Q: An arginine stands among the largely nonpolar strand residues of this site, on the CP4-57 prophage protein of Escherichia coli. The binder is a 77-residue minibinder.

Target: MQLASRFGHVNQIRRERPLTRGELMYHVPSIFGEDRHTSRSERYAYIPTITVLENLQREGFQPFFACQTRVRDQSRREYTKHMLRLRRSGQITGQHVPEIILLNSHDGSSGYQMLPGYFRAICTNGLVCGQSLGEVRVPHRGNVVDRVIEGAYEVVARF

Starting binder: NELERKVEELFEEFIEKLKKKPDSKILAFFDDGEGEIEGFTLNYSDLGNPEKLKEFYEFLRKALEASAKLEEEEAQQ

Predicted structure:
């Protein structure tokens, strides 16, 4: 039984090439989801993860791995936490290549974290470990598109 | 045992990587299977903090134990 293959068939996907939009929609629908939780302040201008990803793709980074957390309630699959790993197209299969992790903040703050570094998957439960060269946070409010663009430049400068 | 050996190997690997690049951080994430992504961050200054090192070790063990349990459950189905 292979560790990495057991955990990812429904809520996780990895390819040795850039992921397609259809693959992302099927395995990780939460990156397309809009914020529908009325308990959150309406002062937050939510930007779906797919928008952030598309801006990183314009900067030459492609998703090759994506996952979302499991939920028992299938209607909530579009609203769960998720993580993407991105590399430049020609470096997806490399061992020690620049990578960006894009995720909802792991410390409970609102917004996105962009984490430049060198990372690898360790086991089937999605354990990813590596060295981060920095951290760029992008809030869900304000001029998010400009913040994503600024973040991409900051991430590249740290390599 | 086998689990402890794997935990020790990972622990030593990432401690050495942090020592070689002090301006970096070690980041680890895992999906606990209950709808949470858990994370851990280790900074160079933490190398002098036995409690943080113990916390990192236990984080790795927790993640590997969770993986072993999931494999066991899937094999029985």
């Amino acid at each position: 039984m292979q560790l990495a293959s057991r955990f990812g068939h429904v809520n996780q996907i990895r390819r040795e090439r850039p992921l397609t939009r259809g693959e992302l929609m099927y395995h990780v629908p939460s990156i397309f989801g809009e914020d529908r939780h009325t308990s959150r302040s309406e002062r937050y201008a939510y930007i779906p993860t797919i928008t952030v990803l598309e801006n990183l793709q314009r900067e030459g980074f492609q998703p090759f791995f994506a996952c979302q957390t499991r939920v028992r309630d299938q209607s909530r699959r579009e609203y769960t936490k998720h993580m993407l790993r991105l590399r430049r197209s020609g470096q997806i299969t490399g061992q020690h290549v620049p990578e960006i992790i894009l995720l909802n903040s792991h410390d409970g703050s609102s917004g996105y974290q962009m984490l430049p570094g060198y990372f690898r998957a360790i086991c089937t439960n999605g354990l990813v470990c590596g060295q981060s060269l920095g951290e760029v946070r992008v809030p869900h409010r304000g001029n998010v598109v400009d913040r994503v663009i600024e973040g991409a430049y900051e991430v590249v400068a740290r390599f | 045992n086998e689990l402890e050996r794997k935990v020790e190997e990972l622990f030593e690997e990432f401690i050495e990587k942090l020592k070689k690049k002090p301006d970096s951080k070690i980041l680890a994430f895992f999906d606990d299977g209950e709808g949470e992504i858990e994370g851990f961050t280790l900074n160079y200054s933490d190398l002098g903090n036995p409690e943080k090192l113990k916390e990192f070790y236990e984080f790795l063990r927790k993640a590997l134990e969770a993986s072993a349990k999931l494999e066991e459950e899937e094999a029985q189905q």

How do they meet?

A: The binder's first strand pairs with the target strand running from Leu127 to Ser132, with helices and a loop alongside. All structures and binding effects here are computed and would need experiments to confirm them.

Q: The binder's Glu13 forms a salt bridge with that arginine, target Arg120. Is Glu13Lys better, worse or equivalent?

A: A worse binder, by prediction. Lys13 puts a positive charge beside Arg120, so repulsion probably replaces attraction.

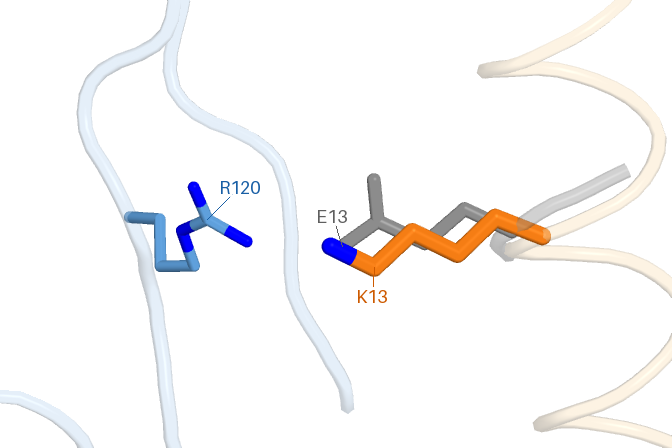
Glu13Lys near Arg120, with the old side chain gray, the new one orange and target residues blue. Each close-up shows one of several predicted models, with close polar atoms joined by dashes; the discussion ignores those that don't recur across predictions.

Q: Binder Leu27 lies against target Leu115, Phe119 and Ser132, while Glu34 has no steady partner. How do you rate Leu27His with Glu34Tyr?

A: Most likely beneficial, and this becomes the running best. His27 keeps the backbone bond to target Gly130 and adds a hydrogen bond to Ser132, while Tyr34 grazes target Arg70. Histidine may suit a spot that is part greasy and part polar, but either mutation could be responsible.

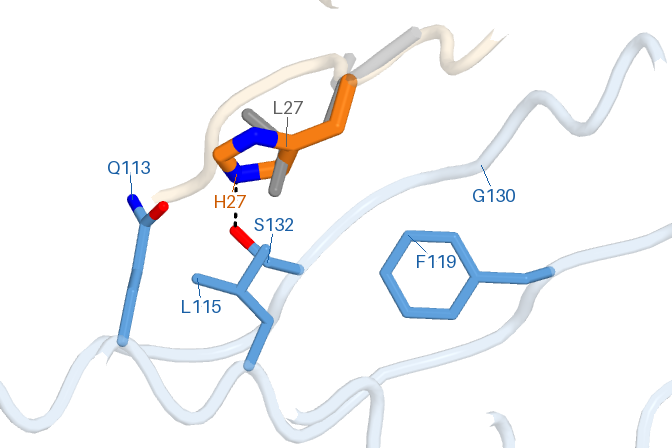
Leu27His among target Leu115, Phe119, Gly130 and Ser132.

Q: Binder Leu10 rests on target Ile122, and Glu74 brushes target Leu3. Would Leu10Phe with Glu74Leu bind any differently from the running best?

A: Yes, more weakly in the prediction. Phe10 still meets Ile122, and Leu74 settles against Leu3. The contacts don't explain the loss, though they show that extra nonpolar contact need not help.

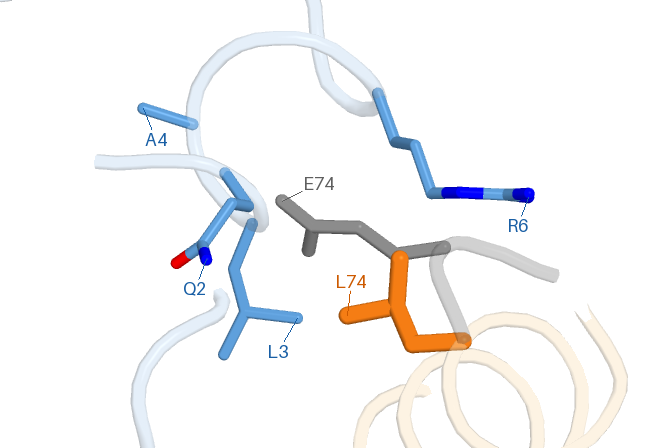
Glu74Leu beside target Gln2, Leu3, Ala4 and Arg6.

Q: Binder Glu13 pairs with target Arg120, and Ile37 nestles against target Cys67, Gln68 and His82. On a budget that covers only improvements, does Glu13Asp with Ile37Tyr qualify?

A: It doesn't; predicted binding goes down. Asp13 retains the salt bridge, but Tyr37 has no steady contact. The ring may be too large for isoleucine's niche, though the shorter acid could also cost something.

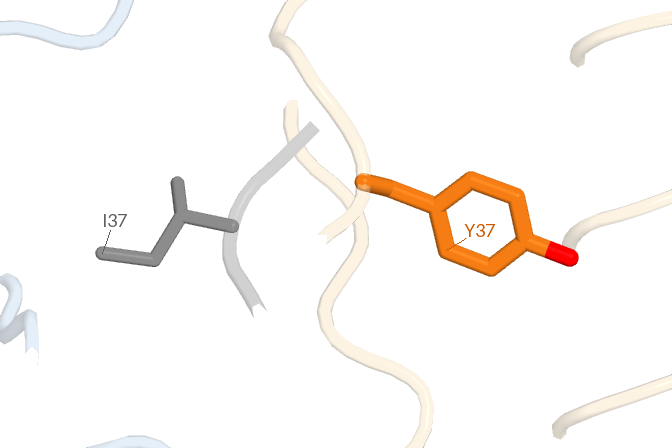
Ile37Tyr, with the old binder laid onto the new pose and no target residue close enough to draw.

Q: Binder Asp31 makes a backbone hydrogen bond with target Gly126, and Glu36 skims target Thr69. Suppose Asp31Leu and Glu36Asp were present. Would the binder be poorer?

A: No, it is predicted to be better, and both carry forward. Leu31 lightly touches target Gln12 and Gly126, Asp36 lightly touches Thr69 and Lys81, and binder Ile37 gains contact with Lys81. Removing a charge at 31 may help this loop settle, but the mutations aren't separated.

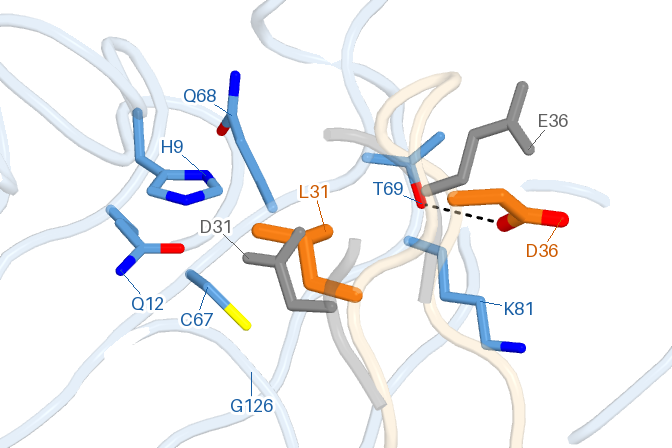
Asp31Leu and Glu36Asp near target Gln12, Thr69, Lys81 and Gly126.

Q: Binder Lys21 leans on target Leu133. Does Lys21Ser make a better, worse or equivalent binder?

A: Equivalent, as modelled, so the running best stays. Ser21 leaves Leu133 and just reaches target Gln131, suggesting that the lysine's contact contributes little.

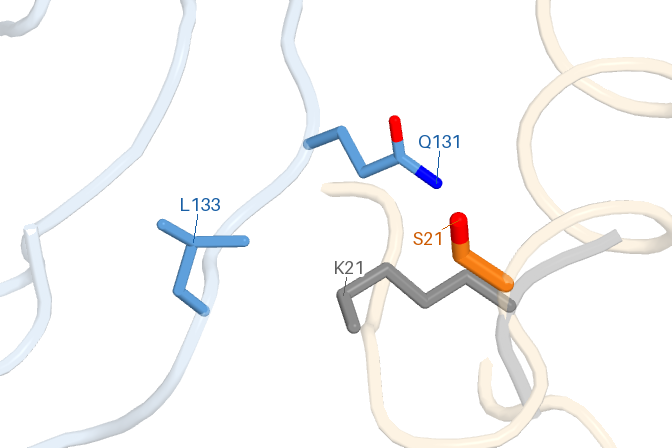
Lys21Ser near target Gln131 and Leu133.

Q: Binder Leu18 grazes target Gln131, and Ser67 sits against target Cys123. What is your rating of Leu18Phe with Ser67Glu?

A: Very harmful, the prediction says. Both new residues keep those partners, but binder Phe14, Lys21 and Ser24 lose contact with target Gly130, Leu133 and Gln131, respectively. Other contacts form, so either larger side chain may be nudging the binder out of place.

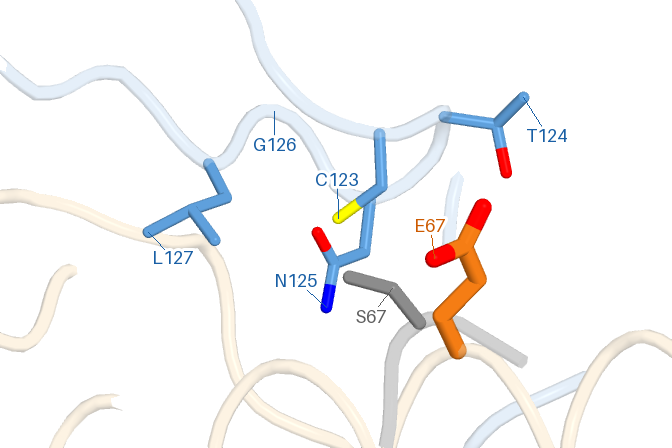
Ser67Glu beside the target stretch from Cys123 to Leu127.

Q: Binder Phe14 covers target Arg120, Cys129 and Gly130, while Ile37 contacts target Cys67, Gln68, Lys81 and His82. Would Phe14Ser with Ile37Ser change binding?

A: Yes, it is predicted to be far weaker. Ser14 only brushes Cys129, and Ser37 only brushes Lys81. Small polar side chains probably leave both patches uncovered, though each one's share of the loss is unknown.

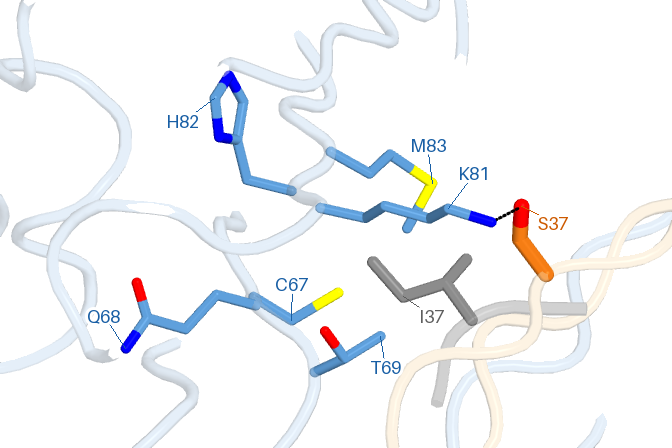
Ile37Ser near target Cys67, Gln68, Lys81 and His82.

Q: Binder Glu13 has its bridge to target Arg120, and Glu71 hydrogen-bonds to target Thr124. If I pay only for gains, does Glu13Asp with Glu71Tyr qualify?

A: It doesn't; computed binding falls. The bridge survives, but Tyr71 finds no steady partner and binder His27 loses some contact with target Ser132. Asp13 has now appeared in two weaker variants, which makes it suspect without isolating it.

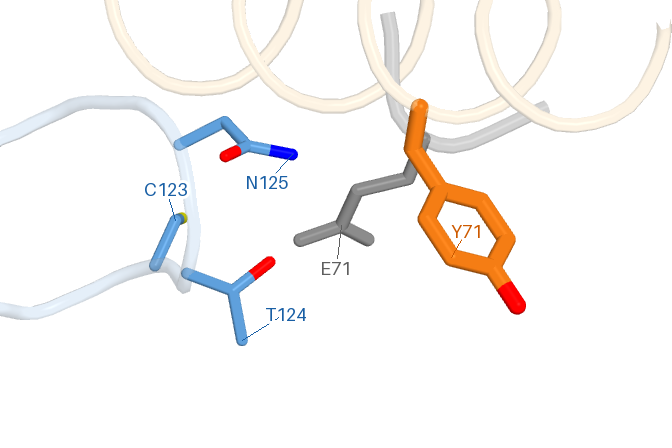
Glu71Tyr near target Cys123, Thr124 and Asn125.

Q: Phe40, in the binder's second strand, has no steady target contact. Suppose it became lysine. Would Phe40Lys make a poorer binder?

A: No, a better one by prediction, and it joins the running best. Lys40 has no steady target contact either, so the interface offers no explanation. An effect on the binder's own fold or charge is possible.

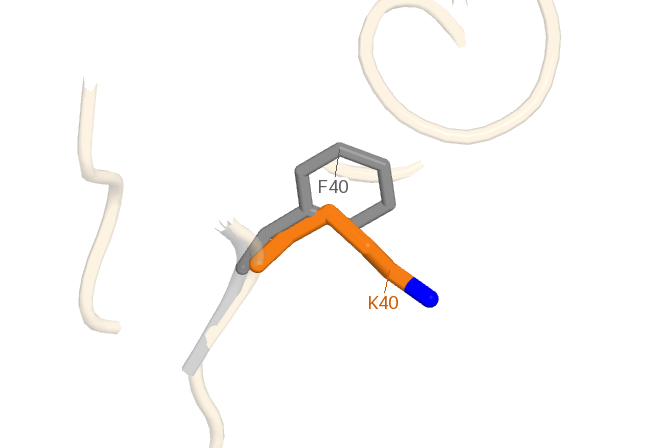
Phe40Lys, with no target residue close enough to draw.

Q: Binder Lys17 sits near the like-charged target Arg120 and has a backbone hydrogen bond to Gln131. Ile37 occupies its niche by target Cys67 and His82. Evaluate Lys17Ile with Ile37Leu.

A: A worse binder, as computed. Ile17 touches Gln131 without the hydrogen bond, Leu37 keeps Cys67 and Lys81 but drops Gln68 and His82, and binder Phe14 slips off Arg120 and Gly130. Any relief from repulsion seems outweighed, perhaps because the first helix sits differently.

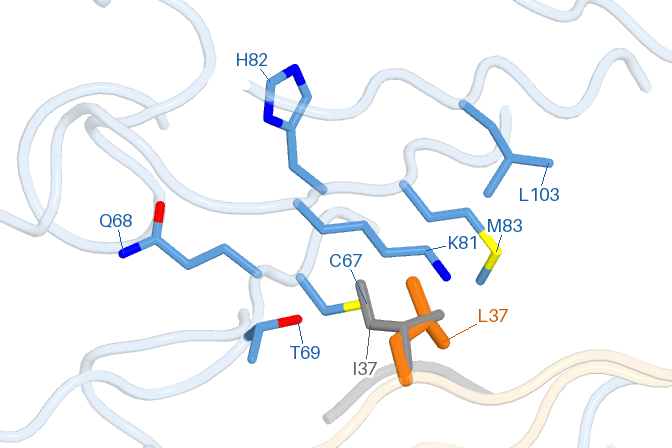
Ile37Leu near target Cys67, Gln68, Lys81 and His82.

Q: Binder Ile37 again starts against target Cys67, Gln68, Lys81 and His82, and Glu72 has no steady partner. Rate Ile37Leu with Glu72Arg.

A: Most likely neutral. Leu37 meets Cys67 and His82, with a backbone bond to target Thr69, and Arg72 stays unengaged. Binder Leu31 loses contacts it has in the running best with target Phe65, Met83 and Gly126. Leucine looks tolerable at 37, which casts suspicion on Lys17Ile in the previous variant.

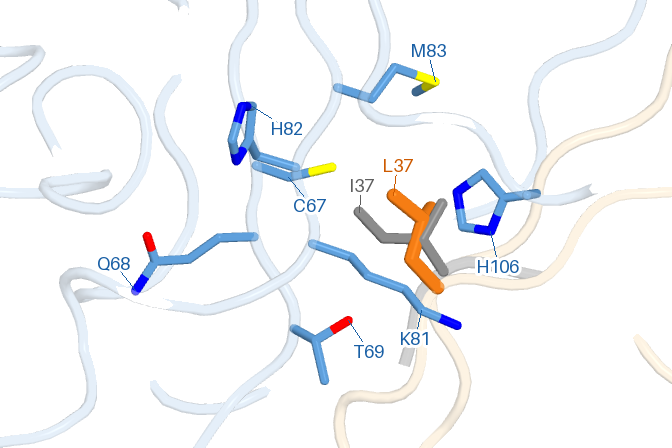
Ile37Leu near target Cys67, Thr69 and His82.

Q: With binder Ile37 in that same niche and Glu71 bonded to target Thr124, would Ile37Leu plus Glu71Ala bind any differently?

A: No, essentially no differently in the prediction. Leu37 holds Cys67, Lys81 and His82, while Leu31 sheds the same contacts as before. Ala71 gives up the hydrogen bond and meets target Gln2 and Leu3. Gains and losses may cancel, or may each matter little.

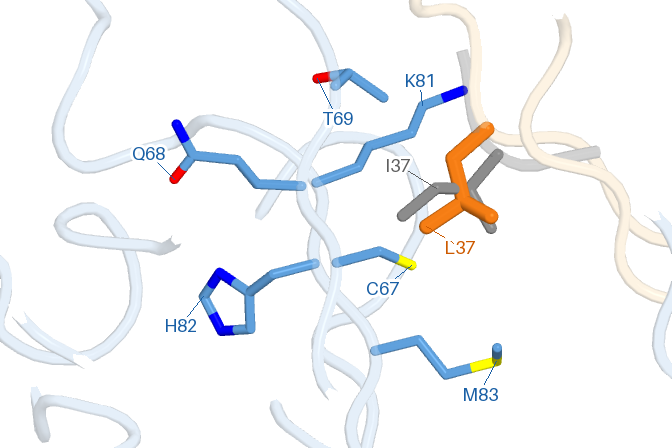
Ile37Leu beside target Cys67, Lys81 and His82.

Q: Does Glu71Ala alone, at the residue bonded to target Thr124, earn a place in a budget for improvements?

A: It doesn't; predicted binding is flat. Ala71 merely grazes target Asn125, so the hydrogen bond looks dispensable. The earlier drop with Glu13Asp and Glu71Tyr therefore probably has another cause, such as the shorter acid or the bulky ring.

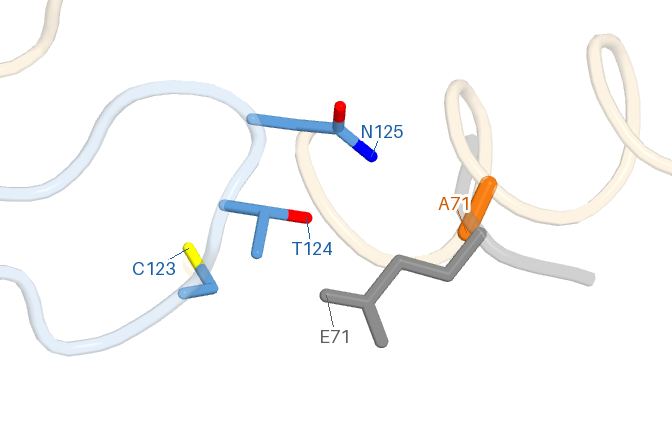
Glu71Ala near target Cys123, Thr124 and Asn125.

Q: Binder Phe29 lies among target Met83, Ile101, Leu103 and Leu115, and Leu60 skims target Leu127 and Cys129. With Phe29Val and Leu60Pro, would the binder be poorer?

A: Yes, poorer as modelled, and its pose shifts. Val29 keeps the backbone pairing with target Val128 but reaches only Leu103 in that cluster. Pro60 meets target Ile122, and binder His27 loses its hydrogen bond to Ser132. Valine probably underfills the patch, and proline may distort the third helix.

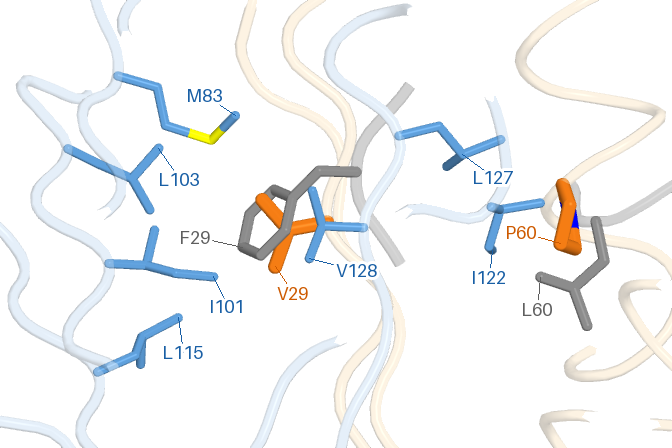
Phe29Val and Leu60Pro near target Met83, Ile101, Leu103, Leu115, Ile122 and Leu127.

Q: Binder Glu74 brushes target Leu3 and Ala4, and Ile37 has its usual neighbours from Cys67 to His82. Is Ile37Leu with Glu74Ala better, worse or equivalent?

A: Equivalent, by prediction. Leu37 contacts Cys67 and His82, with backbone bonds to target Thr69 and Lys81, while Ala74 grazes target Arg6. Binder Leu31 again loses Phe65, Met83 and Gly126. Leucine seems a workable substitute with no advantage.

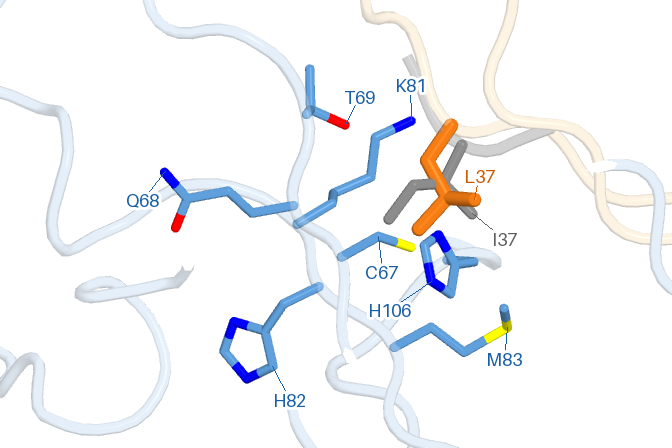
Ile37Leu near target Cys67, Thr69, Lys81 and His82.

Q: Binder Leu10 rests on target Ile122, and Leu70 on target Phe7. How would you rate Leu10Phe with Leu70Phe?

A: Harmful, most likely. Phe10 stays on Ile122, but Phe70 leaves Phe7 for target Asn125, and binder Phe14 loses Arg120 and Gly130. Both variants containing Phe10 fare worse, hinting at crowding, although it never appears alone.

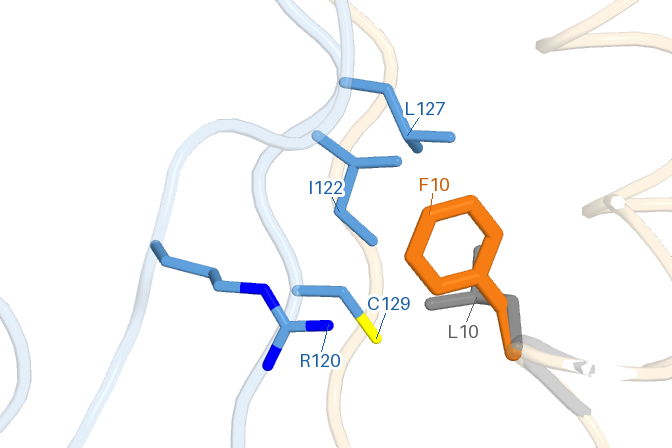
Leu10Phe near target Arg120, Ile122, Leu127 and Cys129.

Q: Which design is best overall?

A: The one carrying Leu27His, Asp31Leu, Glu34Tyr, Glu36Asp and Phe40Lys. It is predicted to bind far better than the start, with a confidently modelled interface. Here Leu31 lies against target Phe65, Cys67, Met83 and Gly126, and Tyr34 against target Phe7.

Its sequence: NELERKVEELFEEFIEKLKKKPDSKIHAFFLDGYGDIEGKTLNYSDLGNPEKLKEFYEFLRKALEASAKLEEEEAQQ

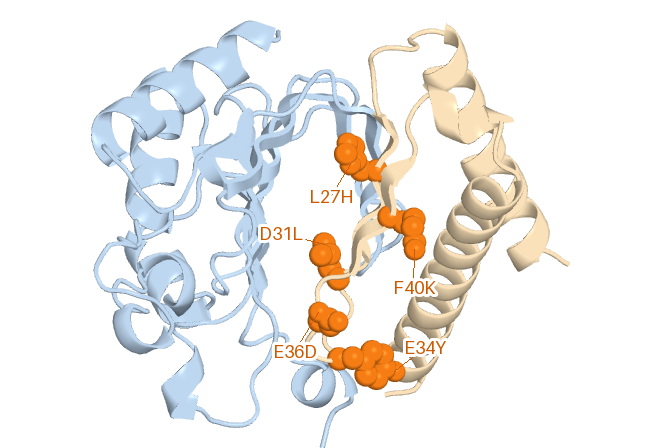
The final complex, with the target pale blue, the binder pale orange and the changed side chains as orange spheres.

Q: What does this target want from a binder?

A: The predictions favor a strand paired with target Val128, Gly130 and Ser132, with nonpolar side chains on and around it. On the binder, that means phenylalanine at 14 over target Cys129 and Gly130, phenylalanine at 29 in the cluster around target Leu103, and isoleucine or leucine at 37 by target Cys67. Position 13 calls for an acid facing target Arg120, with glutamate the safer choice. They also favor His27 with Tyr34, and Leu31 with Asp36, each judged only as a pair, and lysine at 40 for reasons the contacts don't reveal. The binder's Lys21 and Glu71 side chains look dispensable.

The clearest thing to avoid is a positive charge at 13. On evidence from paired mutations, the predictions also disfavor shrinking 14 or 29, serine or tyrosine at 37, isoleucine at 17, proline at 60, and extra bulk at 10, 18, 67 or 70.